# Antibody Fv substitutions against KhpA

The target is the bacterial RNA-binding protein KhpA.

Target sequence: MLREFLEASVRALVDDHEAIHIEEERNGSLLRYRIRVADADRGRVIGKNGRIINALRTVGQAVGSKNRVRVQILVITEEAQPAAAETESEA

Starting Fv, with heavy (HC) and light (LC) chains each numbered sequentially: VH: QVQLVQSGAEVKKPGASVKVSCKASGYIFLASIVEWVRQAPRQGLEWMGEIYPVTGETRLNQKFKDRVTMTRDTSTSTVYMELSSLRSEDTAVYYCARDDQPIEITYWGQGTLVTVSS VL: DIVMTQTPLSLSVTPGQPASISCRSSQSEGDSKRDFSLYWYLHKPGQPPQLLIYEVSNRASGVPDRFSGSGSGTDFTLKISRVEAEDVGVYYCMQFYENPNTFGGGTKVEIK

Here is the predicted structure of the unmutated complex.
Amino acid sequence: MLREFLEASVRALVDDHEAIHIEEERNGSLLRYRIRVADADRGRVIGKNGRIINALRTVGQAVGSKNRVRVQILVITEEAQPAAAETESEA
Amino acid sequence: QVQLVQSGAEVKKPGASVKVSCKASGYIFLASIVEWVRQAPRQGLEWMGEIYPVTGETRLNQKFKDRVTMTRDTSTSTVYMELSSLRSEDTAVYYCARDDQPIEITYWGQGTLVTVSS
Amino acid sequence: DIVMTQTPLSLSVTPGQPASISCRSSQSEGDSKRDFSLYWYLHKPGQPPQLLIYEVSNRASGVPDRFSGSGSGTDFTLKISRVEAEDVGVYYCMQFYENPNTFGGGTKVEIK
């Protein structure tokens, strides 16, 4: 399962395992994974010139093509949080 | 710099086929999806389908399923769209476009005019 | 297929005045997450289409802040706070929720 693959891969790449959070969202034909890691570990998941994240995305696209879903894999930081609408719903 | 460079304009007779190429550069070819969209004269944009370069799998608009074939060549980072049994209503500009994560279709080729006339 | 209906079909706008374009989805399945797959494109004469707004309200890189998107459910809006000459073209909404992905019929924006 792609979720487990991503969890294992990210855990193997980062130092701060406690900060790992992977959010999975299905919206129609879209399957989106949002990977949150400690800021110091973000570069380890992205890799030089994006080589690591693009390898994860390549596996994701292969899985998606076989399961007829579009797979997106995102590495997010606190600065990249969703628009204010989600913040308003929490207040 | 991301670029999608398409093959040149073509003139075809009804019943023929056309194959449009789209060469990608400036990004990891296998990590993205390539979309095909067309626009007939005085018409809107119409989605034709997409190809996953990593596997060669496609998702096609059912309207075109029997007439369209999408392929890729990973050694040249090129995708192809072939439309067969051409009709005059297939006269259009054909675009390839790259899906970028998380932003869908962000980079477009320059377009390829295909004219179908008797 | 999901039909995306745009209104108006055309706008003739005095430079510096606002413009508003509406897009409505035919599909009412009760899943509000569908609105996160709504995109806006501008097709300028002689150029390929360009992305303006992704996922309802996010401006693409390099898009001026006079462009904004909003909406939810089946009703979406693109606003241009002050129309400029470079904004001339045909605007399309598009859904990326299900196959086939579909565009709205387009809204032509012209300068008076």

Nothing here is measured: all structures and binding effects are computational predictions.

## 1. LC F96I

LC Phe96, in CDR-L3, rests against target Arg70. Upon F96I, the complex is predicted to form about as readily, and the starting design stays. Ile96 leaves Arg70, but its backbone hydrogen-bonds to target Ser29, and HC Pro102 meets target Glu88. These gains may offset the lost packing.

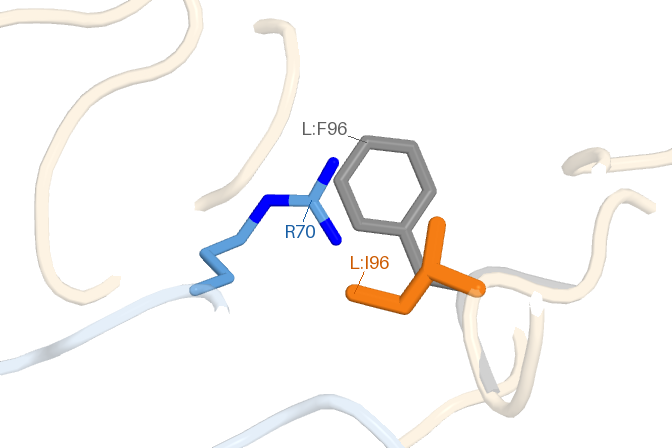
LC F96I beside target Arg70, with the old side chain gray, the new one orange and target residues blue. Each close-up shows one of several predicted models, with close polar atoms joined by dashes; the description keeps to bonds found in a majority of the models.

## 2. LC K33D

LC Lys33, in CDR-L1, only grazes target Asn27. Once K33D is introduced, the modelled interaction weakens, so lysine stays. Asp33 has no stable target contact. So small a loss explains little, though the charge reversal may disturb an already acidic loop.

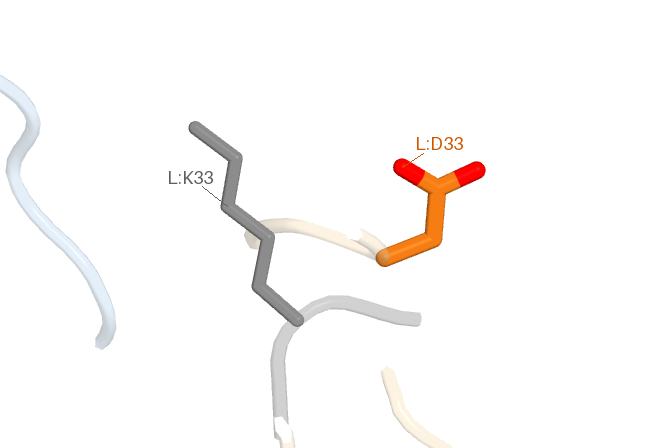
LC K33D, with the old binder laid onto the new pose and no target residue close enough to draw.

## 3. HC P102V

HC Pro102, in CDR-H3, lies against target Leu74 and hydrogen-bonds through its backbone to target Gln72. In the P102V mutant, the predicted hold on the target is far weaker, and the substitution is dropped. No reliable bound arrangement emerges. Proline's ring probably helps hold the loop in shape against the target strand.

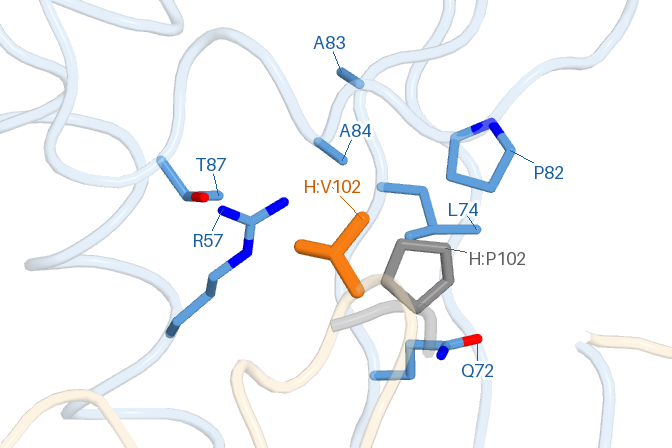
HC P102V, with target residues including Arg57, Gln72 and Leu74.

## 4. LC R34M

LC Arg34, in CDR-L1, hydrogen-bonds to target Asn27 through its backbone. For R34M, computed affinity stays level with the best design so far, which keeps arginine. Met34 makes no lasting contact, while the LC Phe96 backbone gains a bond to target Ser29. The arginine side chain appears dispensable.

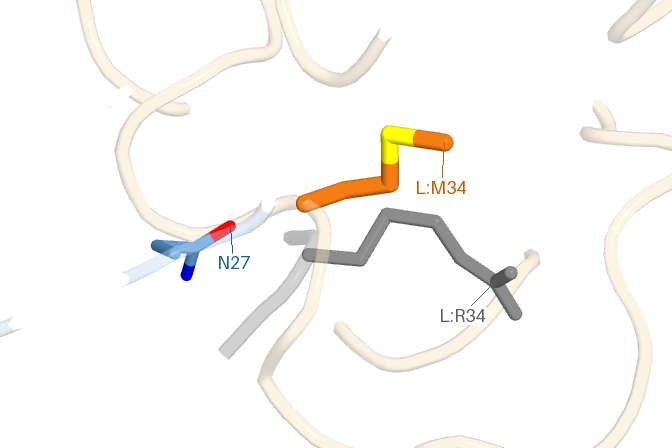
LC R34M near target Asn27.

## 5. HC E35D

HC Glu35, in CDR-H1, forms a salt bridge with target Arg70. Upon E35D, the complex is expected to form less readily, so glutamate remains. Asp35 loses the bridge. It has the same charge but is one methylene shorter, which suggests that reach matters.

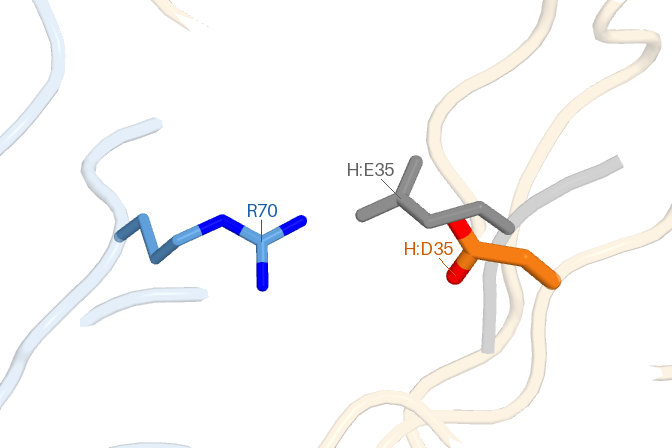
HC E35D with target Arg70.

## 6. LC S37N

LC Ser37, in CDR-L1, brushes target Asn27. With S37N introduced, the predicted interaction persists essentially unaltered, and serine stays. Asn37 instead skims target Leu30 and Arg32, apparently trading one marginal contact for others.

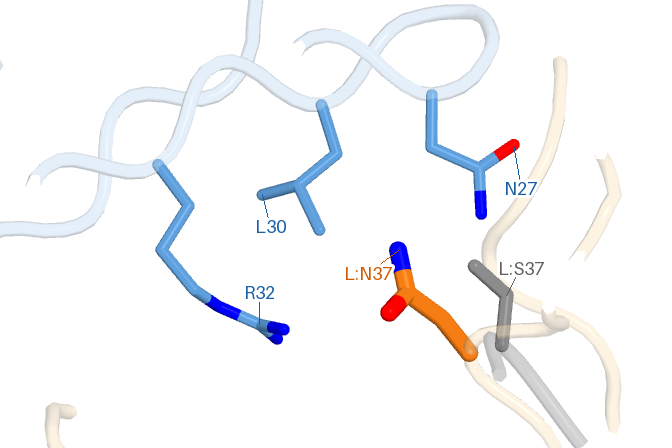
LC S37N with target Asn27, Leu30 and Arg32.

## 7. HC Y52D/LC D31H

HC Tyr52, in CDR-H2, covers Gln61 and Ser65 on a target helix, while LC Asp31, in CDR-L1, has no regular target partner. In the Y52D/D31H mutant, the computed hold is far weaker, and neither substitution is kept. The binder cannot be placed with confidence. Swapping a broad ring for a small charged group plausibly costs packing, but the two effects cannot be separated.

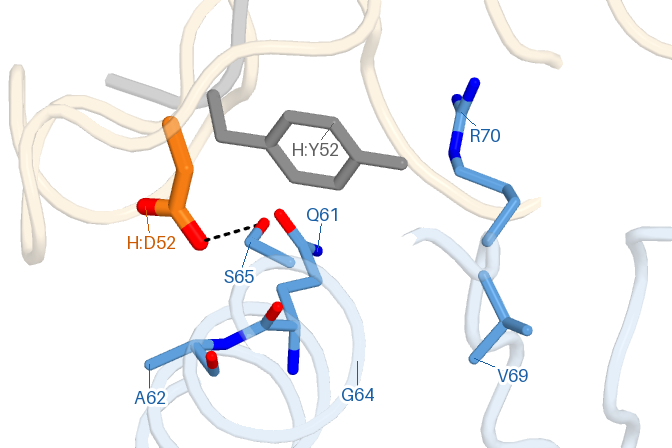
HC Y52D, with target residues including Gln61, Ser65 and Val69.

## 8. HC T58Q

HC Thr58, in CDR-H2, has no persistent contact with the target. For T58Q, predicted affinity stays about level, and threonine is retained. The glutamine does not engage the target either, which probably explains the tolerance.

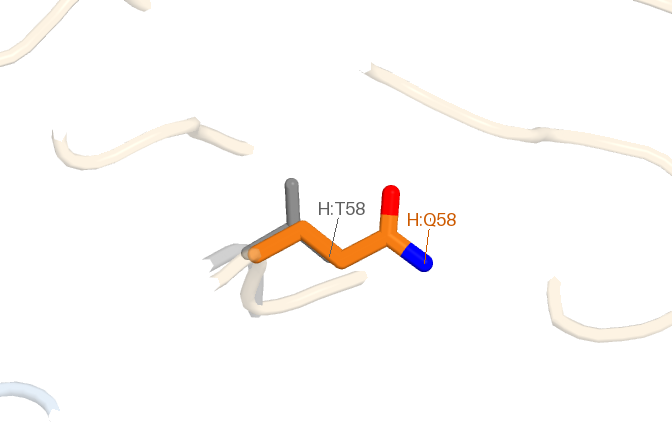
HC T58Q, with no target residue near enough to show.

## 9. HC Y52I

Here HC Tyr52, which lies over target Gln61 and Ser65, changes alone. Upon Y52I, the complex is predicted to form less readily, so tyrosine stays. The mutant's placement is uncertain. Hydrophobicity alone seems insufficient, perhaps because branched isoleucine cannot cover the helix as a flat ring does.

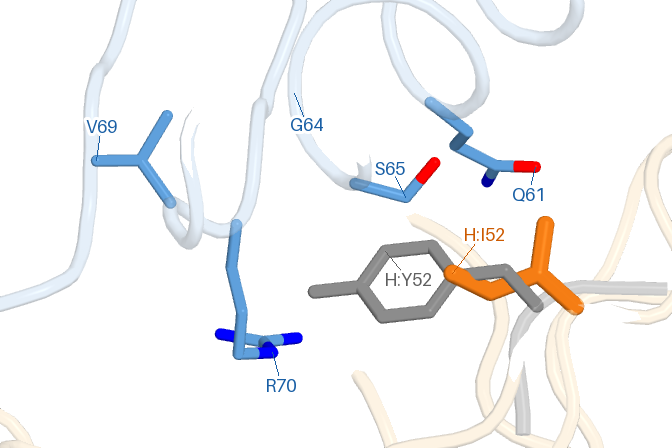
HC Y52I with target Gln61, Gly64, Ser65, Val69 and Arg70.

## 10. LC F36Y

LC Phe36, in CDR-L1, lightly touches target Asn27. Once F36Y is introduced, the modelled interaction strengthens, making this the best design so far. Tyr36 adds a hydroxyl yet still only grazes Asn27, so its contacts do not explain the gain.

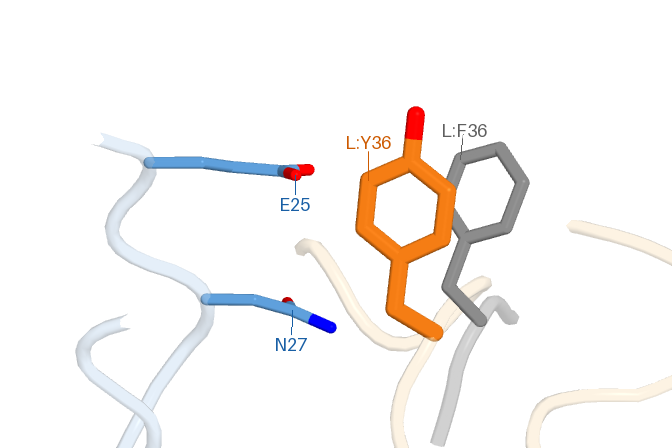
LC F36Y with target Glu25 and Asn27.

## 11. HC E57S

HC Glu57, in CDR-H2, sits against target Ser65. In the E57S mutant, the predicted hold is far weaker than in the best design so far, so glutamate stays. Ser57 scarcely reaches Ser65. Lost packing may contribute, as may lost charge: Glu57 pairs with target Lys66 in the starting model, though not in the current one.

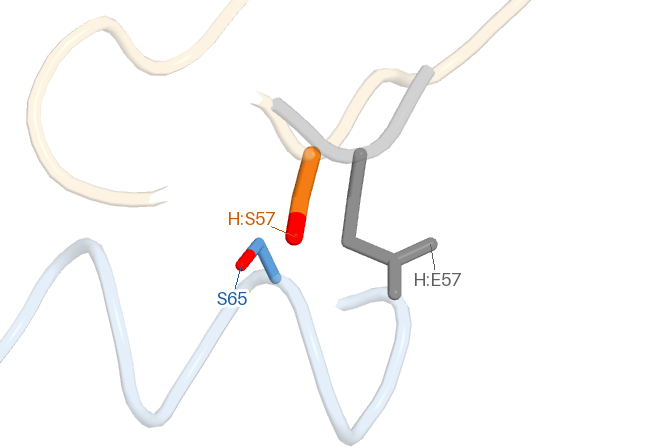
HC E57S beside target Ser65.

## 12. HC E50T/Y52M

In CDR-H2, HC Glu50 forms a salt bridge with target Arg70. HC Tyr52 covers target Gln61 and Ser65 and now also hydrogen-bonds to the target Val69 backbone. For E50T/Y52M, computed affinity falls sharply, and both substitutions are discarded. No dependable pose results. Threonine lacks the charge and methionine the ring and hydroxyl, so either loss or both could be responsible.

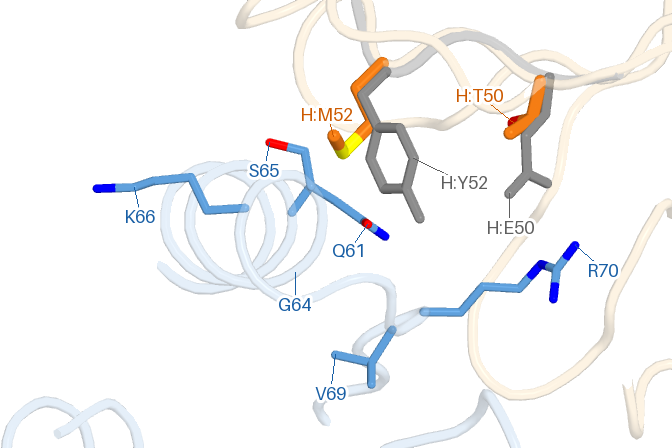
HC E50T/Y52M laid onto the earlier design's pose, with target residues including Gln61, Ser65, Val69 and Arg70.

## 13. LC N99L

LC Asn99, in CDR-L3, makes no consistent target contact. Upon N99L, the complex is predicted to form more readily, and the substitution is carried forward with LC F36Y. Leu99 just reaches target Arg70. A less polar environment might favor that arginine's salt bridges, but the contact is too faint for a firm explanation.

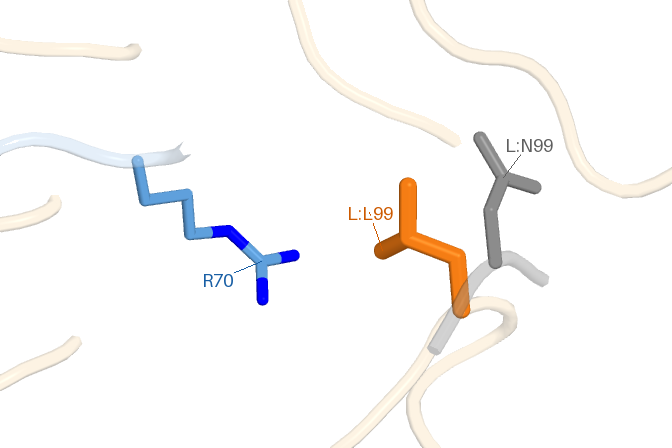
LC N99L near target Arg70.

## 14. HC E104Y/LC F96L

HC Glu104, in CDR-H3, hydrogen-bonds to target Gln72, and LC Phe96 leans on target Arg70. Once E104Y/F96L is introduced, the computed interaction is much the same, and the pair is not adopted. Tyr104 gives up the Gln72 bond and packs against Arg70, while Leu96 leaves Arg70 and bonds through its backbone to target Ser29. One ring may be standing in for the other.

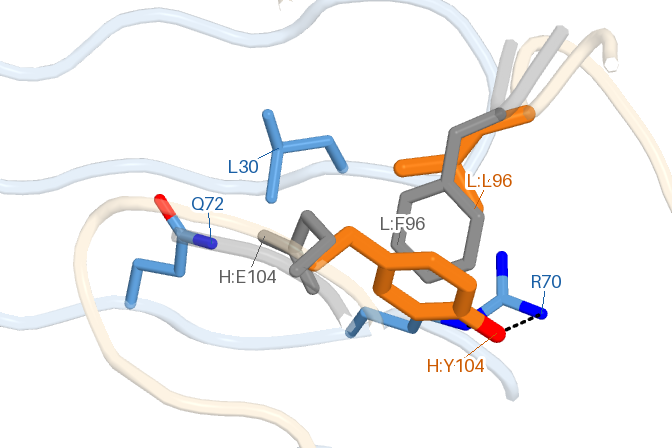
HC E104Y/LC F96L with target Leu30, Arg70 and Gln72.

## 15. HC R59K

HC Arg59, in CDR-H2, lies against target Arg68 despite their like charges. In the R59K mutant, the predicted hold is about unchanged, and arginine stays. Lys59 hydrogen-bonds to the backbones of target Gly64 and Asn67, and HC Tyr52 gains packing with that glycine. These contacts bring no evident benefit, possibly because a positive charge remains beside a basic patch.

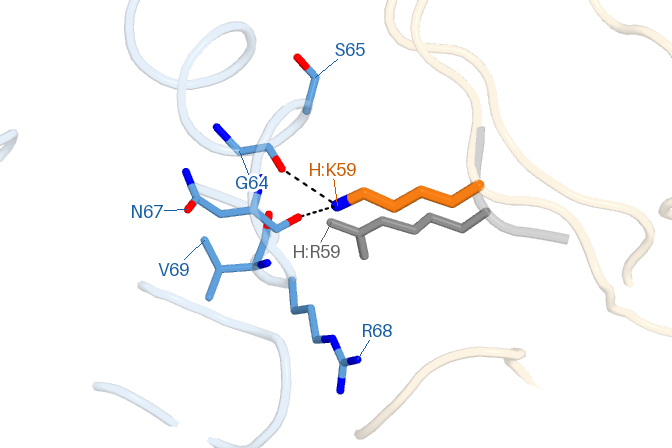
HC R59K, with target residues including Gly64, Asn67 and Arg68.

## 16. HC E104L/LC E29L

HC Glu104 hydrogen-bonds to target Gln72, while LC Glu29, in CDR-L1, has no stable target partner. For E104L/E29L, predicted affinity rises above the best design so far, and both substitutions are kept. Leu104 settles against target Arg70, the Leu29 backbone bonds to target Asn27, and the HC Pro102 backbone gains a bond to target Arg32.

Leucine suits the aliphatic stretch of an arginine, and unlike mutant 14, this one adds packing while retaining LC Phe96. That may help, as may a shift in CDR-L1, but neither substitution is tested alone.

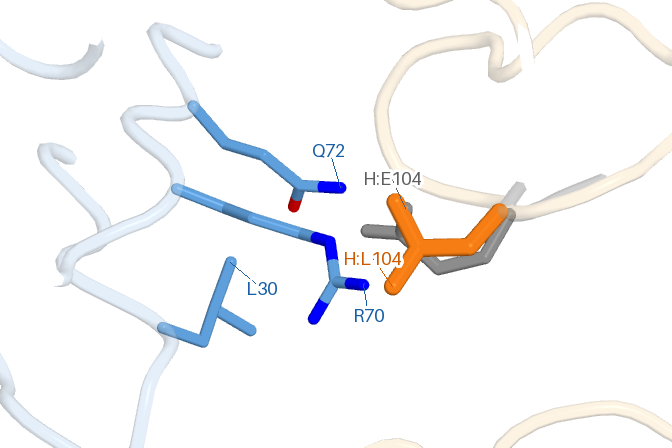
HC E104L with target Leu30, Arg70 and Gln72.

## 17. HC P102V

HC Pro102 now bonds through its backbone to target Arg32 and Gln72 and still rests on target Leu74. Upon P102V in this background, the complex is expected to form less readily, so proline stays. Val102 keeps the Gln72 and Leu74 contacts but loses Arg32. Neighboring HC Gln101 loses its hydrogen bond to target Arg57 and its packing against Gln72, though its backbone gains a bond to the latter. As in mutant 3, proline seems to organize the loop.

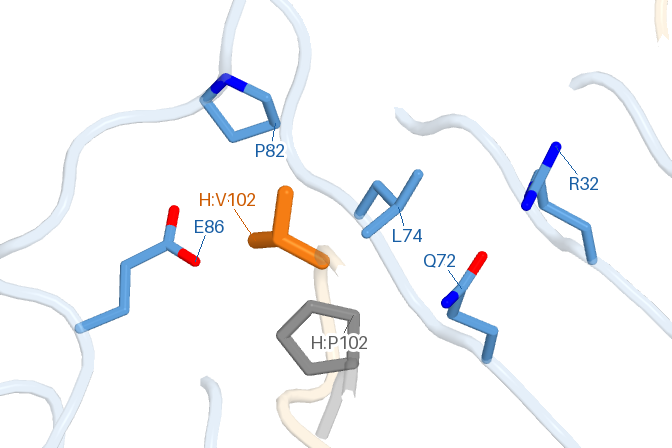
HC P102V, with target residues including Arg32, Gln72 and Leu74.

## The best design and what KhpA favors

Mutant 16 ranks highest, carrying HC E104L and LC E29L/F36Y/N99L. Its predicted binding is far stronger than that of the starting design.

Final sequence: VH: QVQLVQSGAEVKKPGASVKVSCKASGYIFLASIVEWVRQAPRQGLEWMGEIYPVTGETRLNQKFKDRVTMTRDTSTSTVYMELSSLRSEDTAVYYCARDDQPILITYWGQGTLVTVSS VL: DIVMTQTPLSLSVTPGQPASISCRSSQSLGDSKRDYSLYWYLHKPGQPPQLLIYEVSNRASGVPDRFSGSGSGTDFTLKISRVEAEDVGVYYCMQFYELPNTFGGGTKVEIK

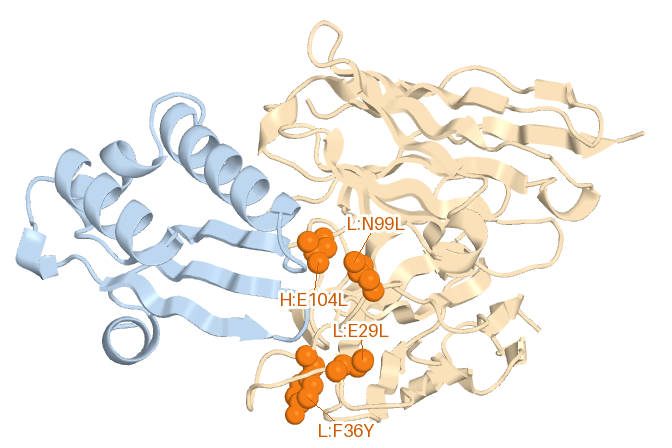
The final complex, with the target pale blue, the binder pale orange and side chains that differ from the start as orange spheres.

The predictions favor surrounding target Arg70 with both charge and packing: glutamates at HC 35 and 50, and nonpolar side chains such as HC Ile33, HC Leu104 and LC Phe96. Along the target helix bearing Gln61 and Ser65, they favor aromatic tyrosine at HC 52 and a long acidic side chain at HC 57. Against the target strand bearing Gln72 and Leu74, they favor rigid HC Pro102 beside hydrogen-bonding HC Gln101.

The LC meets target Asn27 to Ser29 largely through backbone bonds and tolerates the substitutions tried at LC 34, 37 and 96. The models prefer LC Tyr36 and Leu99 despite their faint contacts, while LC Leu29 is supported only together with HC Leu104. They disfavor shortening HC Glu35, putting serine at HC 57, removing the ring of HC Tyr52 or Pro102, and reversing the charge of LC Lys33.